# Redesigning a nanobody against a bacterial Rieske domain-containing protein

A phenylalanine near the N-terminus marks the site on our target, a bacterial Rieske domain-containing protein. Around it lie strands of small and nonpolar residues, bordered by aspartates and an arginine. The binder is a 118-residue nanobody with three variable loops, CDR1 to CDR3. All structures and effects on binding described here come from prediction, not from laboratory measurement.

Target sequence: MTGPQFAAPLDVLVEGTATAVTVDGVDVALVREGDAVYAIRDECSHAAIPLSEGEVEGCEIECWLHGSRFDARTGKPLNLPATEAVPTYPTTITDGRVLVDVSAPTRS

Starting nanobody: QVQLQESGGGLVQPGGSLRLSCAASGSNVIIYFMGWYRQVPGKERELVATIDRKGRTNFADSARGRFTISRGNAKNTVYLQMNNLKPEDTAVYYCWSLYRLPGTGETWGQGTQVTVSS

This is the structural model for those sequences.
């Protein structure tokens, strides 16, 4: 499938928490910041663990294993030991529903 | 596919309590959320409460402090304890679930009527 697909209702996404969902076979962590939602692949680039299990502050997710933080908007690591970005995906919010397009990863 | 079965609705006086139950069945999939929405005729469904896999809860402002949500021992059942009920809580309450597929699945129960009246 190509194009945006349903991921979650907006009103179940809580700020300060990463939400794990699956979109077209891709595991995705959703991060809500106000009326914005960011979608990042739910796997830390440094270690094969879900980013959605980490702590969230604003739009940053901390991988719990080694403490690398990632910017959920861009996927870029903010501190060592991670050096590789994690893919992010475009989001659309329509009628209170969050859609994610995993076929169009955001390049940063 | 996940199927949801609600129970526990009914008629109650203002200030009273009700406990709604929802059992999920039909599939061996990961459930991301279970929760409750409600709908007053002529209005859109609105979120009441959710609980995720880690037990984290979220409540609408109208429910916060009066309602609690919990999972049963089998983890495929959720309960909504509604205390200090008010006439404005009158609605059809729908169990709702978000669950893992190759995409994300969403399913609804058939709804249970809650009526708060003298």
């Amino acid at each position: 499938m190509t194009g945006p697909q349903f991921a979650a209702p907006l009103d179940v996404l809580v700020e300060g928490t990463a939400t794990a969902v699956t979109v077209d076979g891709v595991d995705v962590a959703l991060v809500r910041e106000g009326d914005a939602v960011y979608a990042i692949r739910d796997e830390c680039s440094h270690a094969a663990i879900p980013l959605s299990e980490g702590e969230v502050e604003g739009c940053e997710i901390e991988c719990w294993l080694h403490g690398s933080r990632f910017d959920a908007r861009t996927g870029k690591p903010l501190n060592l030991p991670a050096t590789e970005a994690v893919p992010t995906y475009p989001t659309t919010i329509t009628d209170g529903r969050v859609l994610v397009d995993v076929s169009a990863p955001t390049r940063s | 596919q996940v199927q949801l079965q609600e129970s526990g609705g009914g008629l109650v006086q203002p200030g009273g309590s009700l406990r709604l139950s929802c059992a999920a069945s039909g599939s061996n999939v990961i459930i991301y959320f279970m929760g409750w929405y409600r709908q007053v005729p002529g209005k859109e469904r609105e979120l009441v409460a959710t609980i995720d896999r880690k037990g984290r809860t979220n409540f609408a402002d109208s429910a916060r402090g009066r309602f609690t949500i919990s999972r049963g021992n089998a983890k495929n059942t959720v309960y909504l304890q509604m205390n200090n009920l008010k006439p404005e809580d009158t609605a059809v309450y729908y169990c709702w679930s978000l669950y893992r597929l190759p995409g994300t699945g969403e399913t609804w129960g058939q709804g249970t009527q809650v009526t708060v009246s003298s």

Positions are numbered sequentially along each chain, without an antibody numbering scheme. Each variant makes its replacements in the running best, initially the starting nanobody.

## Y to A at position 32, G to S at position 103

Binder Y32, in CDR1, rests on target A20 and V21 and hydrogen-bonds to T22. G103, in CDR3, skims target T22 through G25. Benchmarked against the running best, this variant ranks about equally for predicted binding and is not kept.

A32 makes no lasting contact, but S103 hydrogen-bonds to the target's D24 backbone, and binder R100 settles against A20 and V21. These gains may offset the missing ring and the contacts lost elsewhere in CDR3.

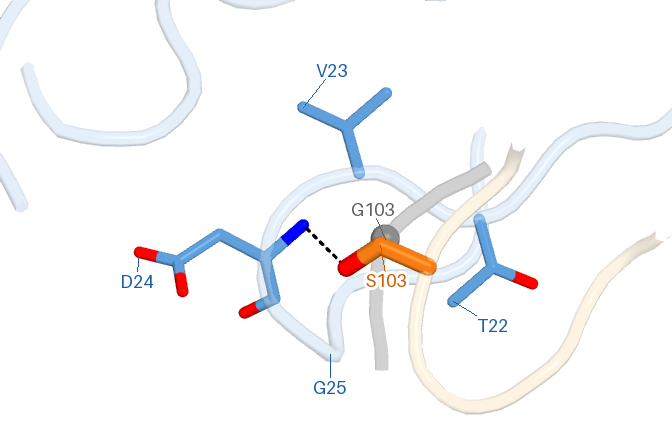
G to S at position 103 beside target T22 through G25, with the old side chain gray, the new one orange and target residues blue. Here and below, any dashes link polar atoms that lie close in one sampled model; the text counts only contacts that most of the models share.

## T to S at position 104, E to D at position 106

In CDR3, T104 touches target F6 and A7 and pairs with the T22 backbone. E106 lies against target F6 and forms a salt bridge with R97. With these replacements, the binder's predicted hold loosens, and both are dropped.

The smaller residues preserve those interactions, and S104 adds a hydrogen bond to the A7 backbone. Binder L98 loses touch with target P9, but the contacts do not clearly explain the decline.

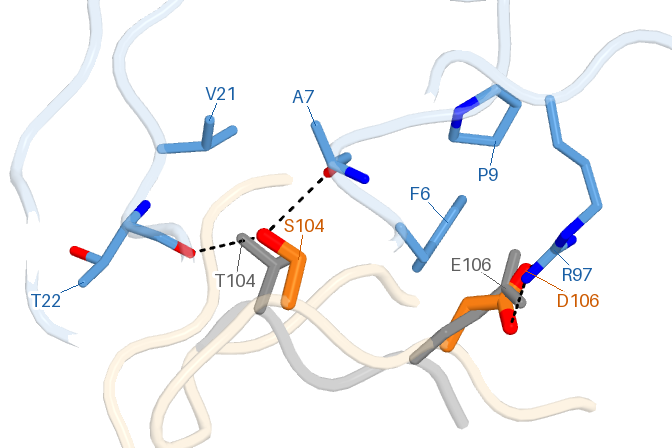
T to S at position 104 and E to D at position 106, with target F6, A7, T22 and R97.

## R to K at position 56, G to Y at position 103

Binder R56, in CDR2, leans on target T17, while G103 sits lightly beside T22 through G25. Swapped into the running best, the pair severely impairs predicted binding and is discarded.

No reliable bound arrangement emerges. Lysine conserves the charge, so crowding by tyrosine is the likelier cause, although the two effects cannot be separated.

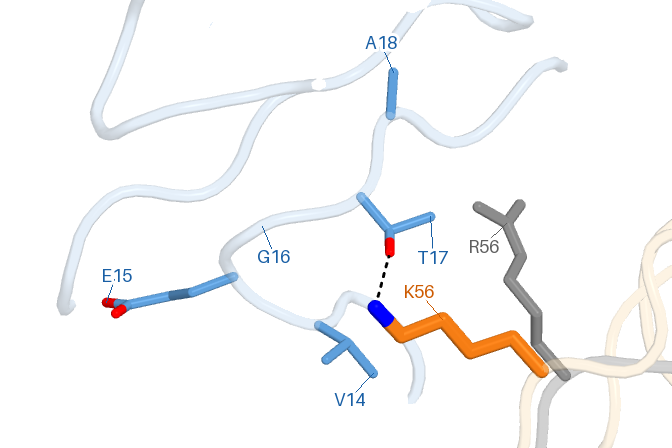
R to K at position 56, near target V14 through A18.

## F to I at position 33, E to L at position 106

F33, in CDR1, contacts target T19, and binder E106 meets F6 and R97. This variant ranks far below the running best for predicted binding and is set aside.

The model cannot place it with confidence. Leucine cannot form the salt bridge and isoleucine lacks the ring's flat surface, so either could be responsible.

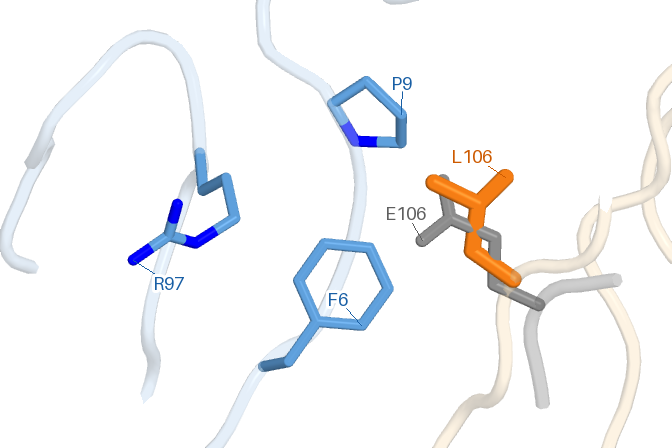
E to L at position 106, with target F6, P9 and R97.

## L to N at position 98, G to F at position 103

L98, in CDR3, covers target F6, A8 and P9, whereas binder G103 only grazes the target. With both replaced, the modelled hold loosens drastically, and neither change is retained.

The complex is too uncertain to interpret. Polar asparagine probably suits the nonpolar patch poorly, and a ring at position 103 may crowd the loop.

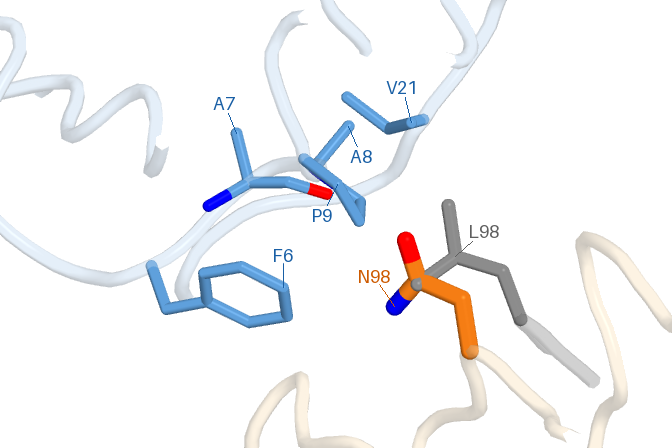
L to N at position 98, with target F6 through P9 and V21.

## N to Q at position 58, R to A at position 100

N58, in CDR2, touches target V14. R100, in CDR3, hydrogen-bonds to target T22 and forms a salt bridge with D27. Introduced together, the replacements impair predicted binding, so the running best stands.

Q58 hydrogen-bonds to the target's D11 backbone, but A100 holds no steady contact. Losing the arginine's reach and charge plausibly outweighs the new bond.

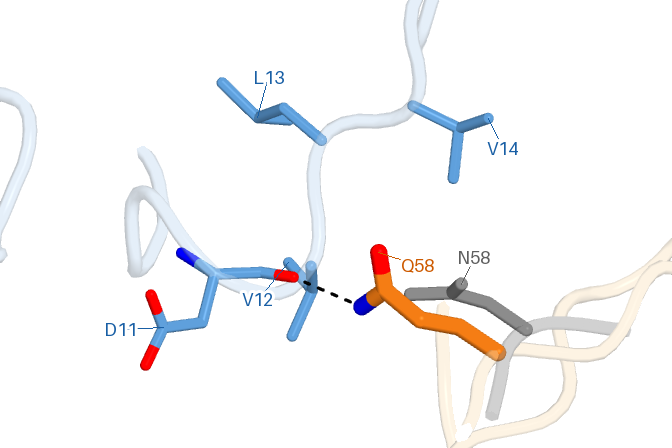
N to Q at position 58, beside target D11 through V14.

## Y to V at position 32, L to F at position 98

Binder Y32 meets target A20 through T22, and L98 lies on F6, A8 and P9. Against the running best, the variant ranks far lower for predicted binding and is abandoned.

It yields no trustworthy complex. Since alanine was tolerated at position 32 in another pairing, suspicion falls on F98, whose rigid ring may not fit where leucine does.

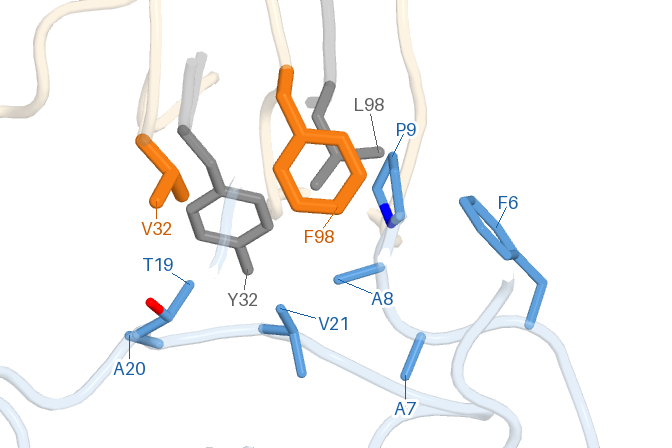
L to F at position 98 and Y to V at position 32, with target F6 through P9 and T19 through V21.

## K to R at position 54, G to E at position 105

K54, in CDR2, brushes target S52 and E53. G105, in CDR3, has no consistent partner on the target. With these replacements, the predicted hold tightens, and the variant becomes the running best.

R54 hydrogen-bonds to the target's E53 backbone, perhaps helped by arginine's longer reach. E105 makes no steady contact but could influence the loop's shape, so the credit remains unassigned.

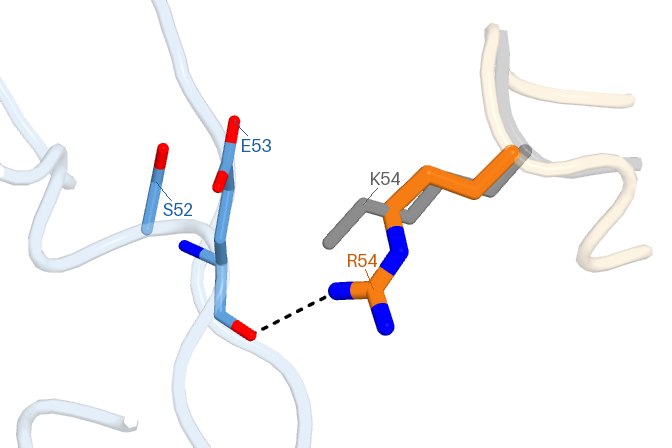
K to R at position 54, beside target S52 and E53.

## P to R at position 102, T to S at position 104

P102, in CDR3, makes backbone hydrogen bonds with target D24 and G25. Binder T104 touches A7 and pairs with the T22 backbone. Swapped into the running best, the replacements boost predicted binding, and both are carried forward.

R102 keeps the backbone bonds, packs against D24 and G25, and adds a salt bridge to D24. S104 adds a hydrogen bond to the A7 backbone. Binder R100 now rests on target T22, while L98 leaves P9. The new charge pair is an attractive explanation, since S104 also appeared in a variant that lost ground, but it is not tested alone.

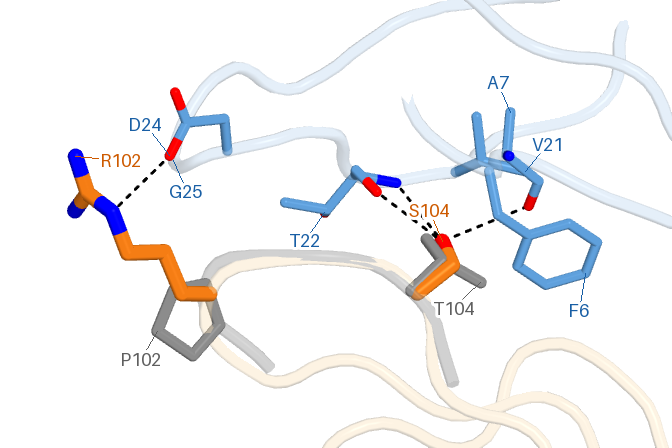
P to R at position 102 and T to S at position 104, with target A7, T22, D24 and G25.

## Y to G at position 32, L to F at position 101

Binder Y32 now rests on target A20 and V21, while L101, in CDR3, scarcely reaches T22. Compared with the running best, this variant ranks much lower for predicted binding and is not adopted.

G32 loses contact, and F101 remains marginal. Binder R100 gains contacts with target A20 and V21, but R102 loses its packing and its D24 salt bridge. Either replacement may have shifted CDR3.

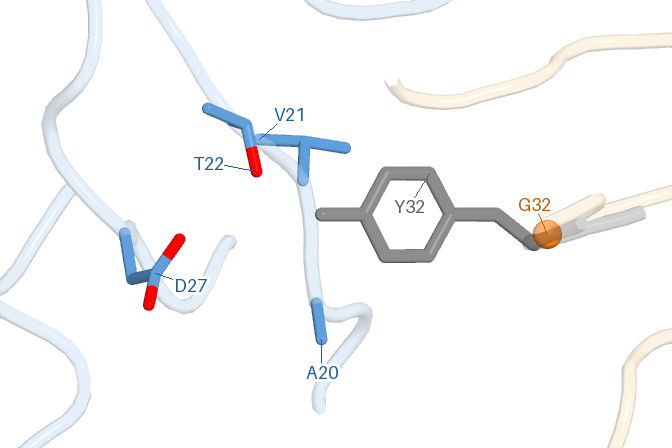
Y to G at position 32, with target A20, V21, T22 and D27.

## R to I at position 100, S to E at position 104

Binder R100 lies on target T22 and pairs with D27, while S104 bonds to the A7 and T22 backbones. With this pair, the computed hold loosens sharply, and the variant is dropped.

No dependable binding geometry is found. Isoleucine forfeits the salt bridge, and glutamate may be too large and charged for the space between the target strands.

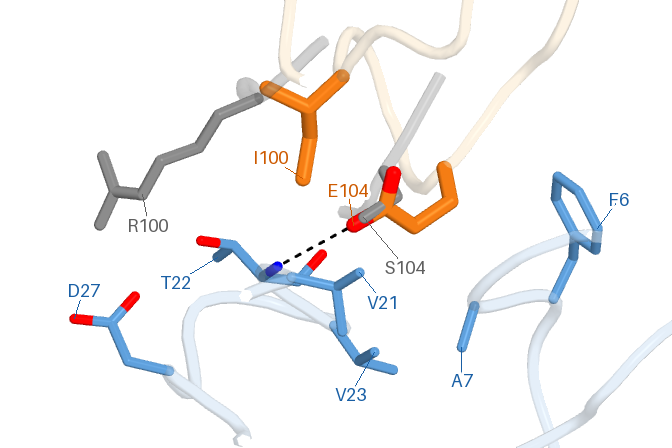
S to E at position 104 and R to I at position 100, with target A7, T22 and D27.

## R to N at position 102, E to I at position 106

Binder R102 forms a salt bridge with target D24, as does E106 with R97. Placed in the running best, these replacements greatly impair predicted binding and are rejected.

N102 keeps only the backbone bond to target G25, and I106 packs on F6 and P9. The added nonpolar contact apparently cannot repay the lost charge pairing.

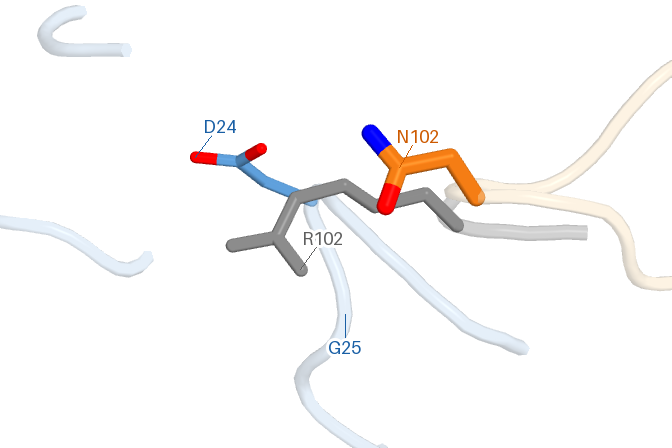
R to N at position 102, beside target D24 and G25.

## Y to W at position 32, G to Q at position 103

Binder Y32 covers target A20 and V21, and G103 skirts T22 through D24. The variant ranks below the running best for predicted binding and goes no further.

W32 keeps the tyrosine's packing, and Q103 hydrogen-bonds to the target's F6 and D24 backbones. However, binder S104 loses A7 and R100 loses its packing on T22, suggesting that the added bulk displaces neighbors.

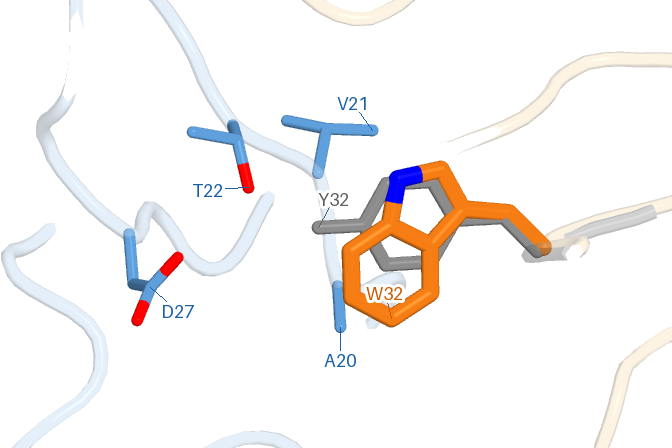
Y to W at position 32, with target A20, V21, T22 and D27.

## R to H at position 102, E to Y at position 106

Binder R102 engages target D24 and G25, and E106 engages F6 and R97. With these replacements, the expected hold is far weaker, and the running best remains.

The model finds no convincing complex. Histidine is mostly neutral and tyrosine is uncharged, so lost salt bridges are again a plausible cause.

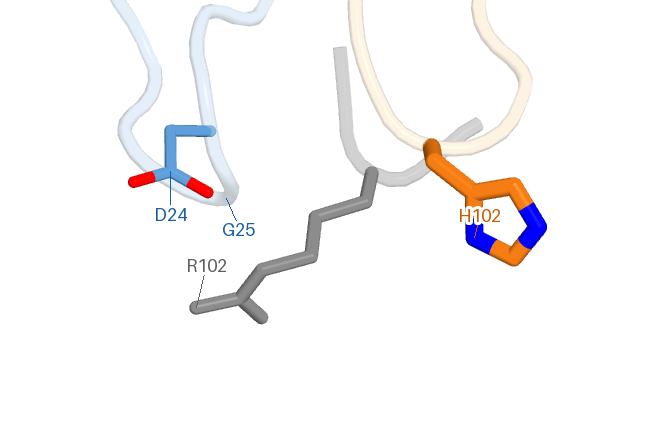
R to H at position 102, beside target D24 and G25.

## R to H at position 54, G to K at position 103

Binder R54 now lies against target E53, and G103 passes close to T22 through D24. Swapped in, the pair strongly impairs predicted binding and is discarded.

H54 still contacts E53, while K103 forms no salt bridge with nearby target D24. Binder R102 loses its packing and its backbone bond to D24, so the lysine may be disturbing its neighbor.

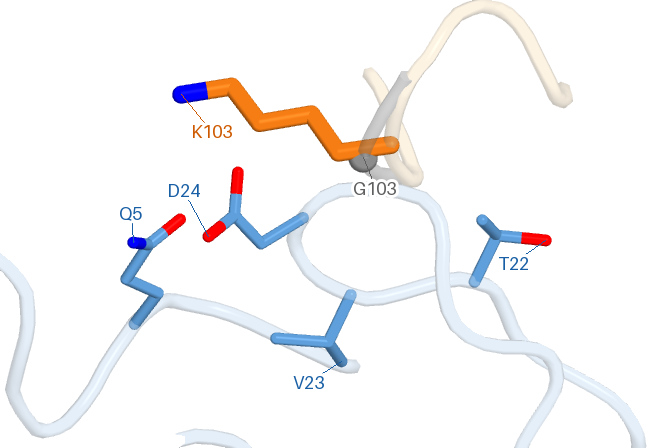
G to K at position 103, with target Q5 and T22 through D24.

## T to N at position 50, R to Q at position 54

In CDR2, T50 rests on target V12 and R54 on E53. Benchmarked against the running best, this variant ranks about equally for predicted binding and does not replace it.

N50 preserves the V12 contact, and framework L47 joins it there, while Q54 only brushes target S52 and E53. Arginine at position 54 thus appears dispensable, at least in this pairing.

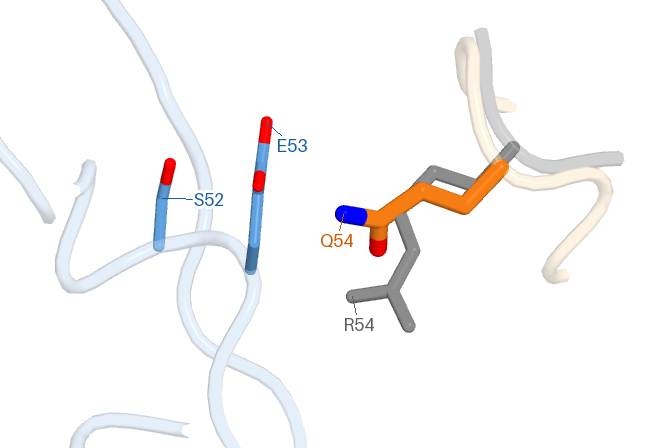
R to Q at position 54, beside target S52 and E53.

## What the target wants from a binder

The best design carries R54, R102, S104 and E105. It ranks far above the start for predicted binding, with a confidently modelled interface.

Final nanobody: QVQLQESGGGLVQPGGSLRLSCAASGSNVIIYFMGWYRQVPGKERELVATIDRRGRTNFADSARGRFTISRGNAKNTVYLQMNNLKPEDTAVYYCWSLYRLRGSEETWGQGTQVTVSS

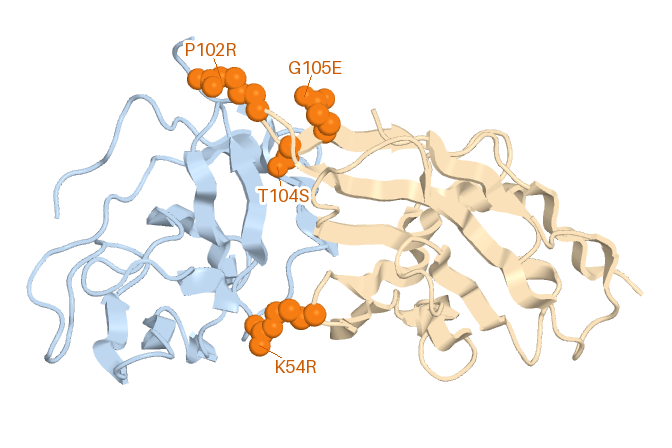
The whole final complex, with the target pale blue, the binder pale orange and side chains that differ from the start as orange spheres.

The predictions favor a CDR3 that pairs with the target's backbone and complements its charges: arginine at position 100 for target D27, arginine at 102 for D24, and glutamate at 106 for R97. Every variant that removes one of these salt bridges fares worse, though always alongside another replacement.

They also favor small residues within that loop: glycine or perhaps serine at 103, and serine or threonine at 104 between target A7 and T22. Leucine at 98 suits the nonpolar patch at target F6 and A8.

Around this core, binder Y32 covers target A20 and V21, F33 covers V12 and T19, and R56 meets T17 and A18. Binder W96 on target P9 and V12, and framework Y37 and L47 at D11, are never varied. Positions 50 and 54 appear more forgiving.

The changes to avoid, on these predictions, are bulk at 103 or 104, a polar or aromatic residue at 98, and loss of charge at 100, 102 or 106.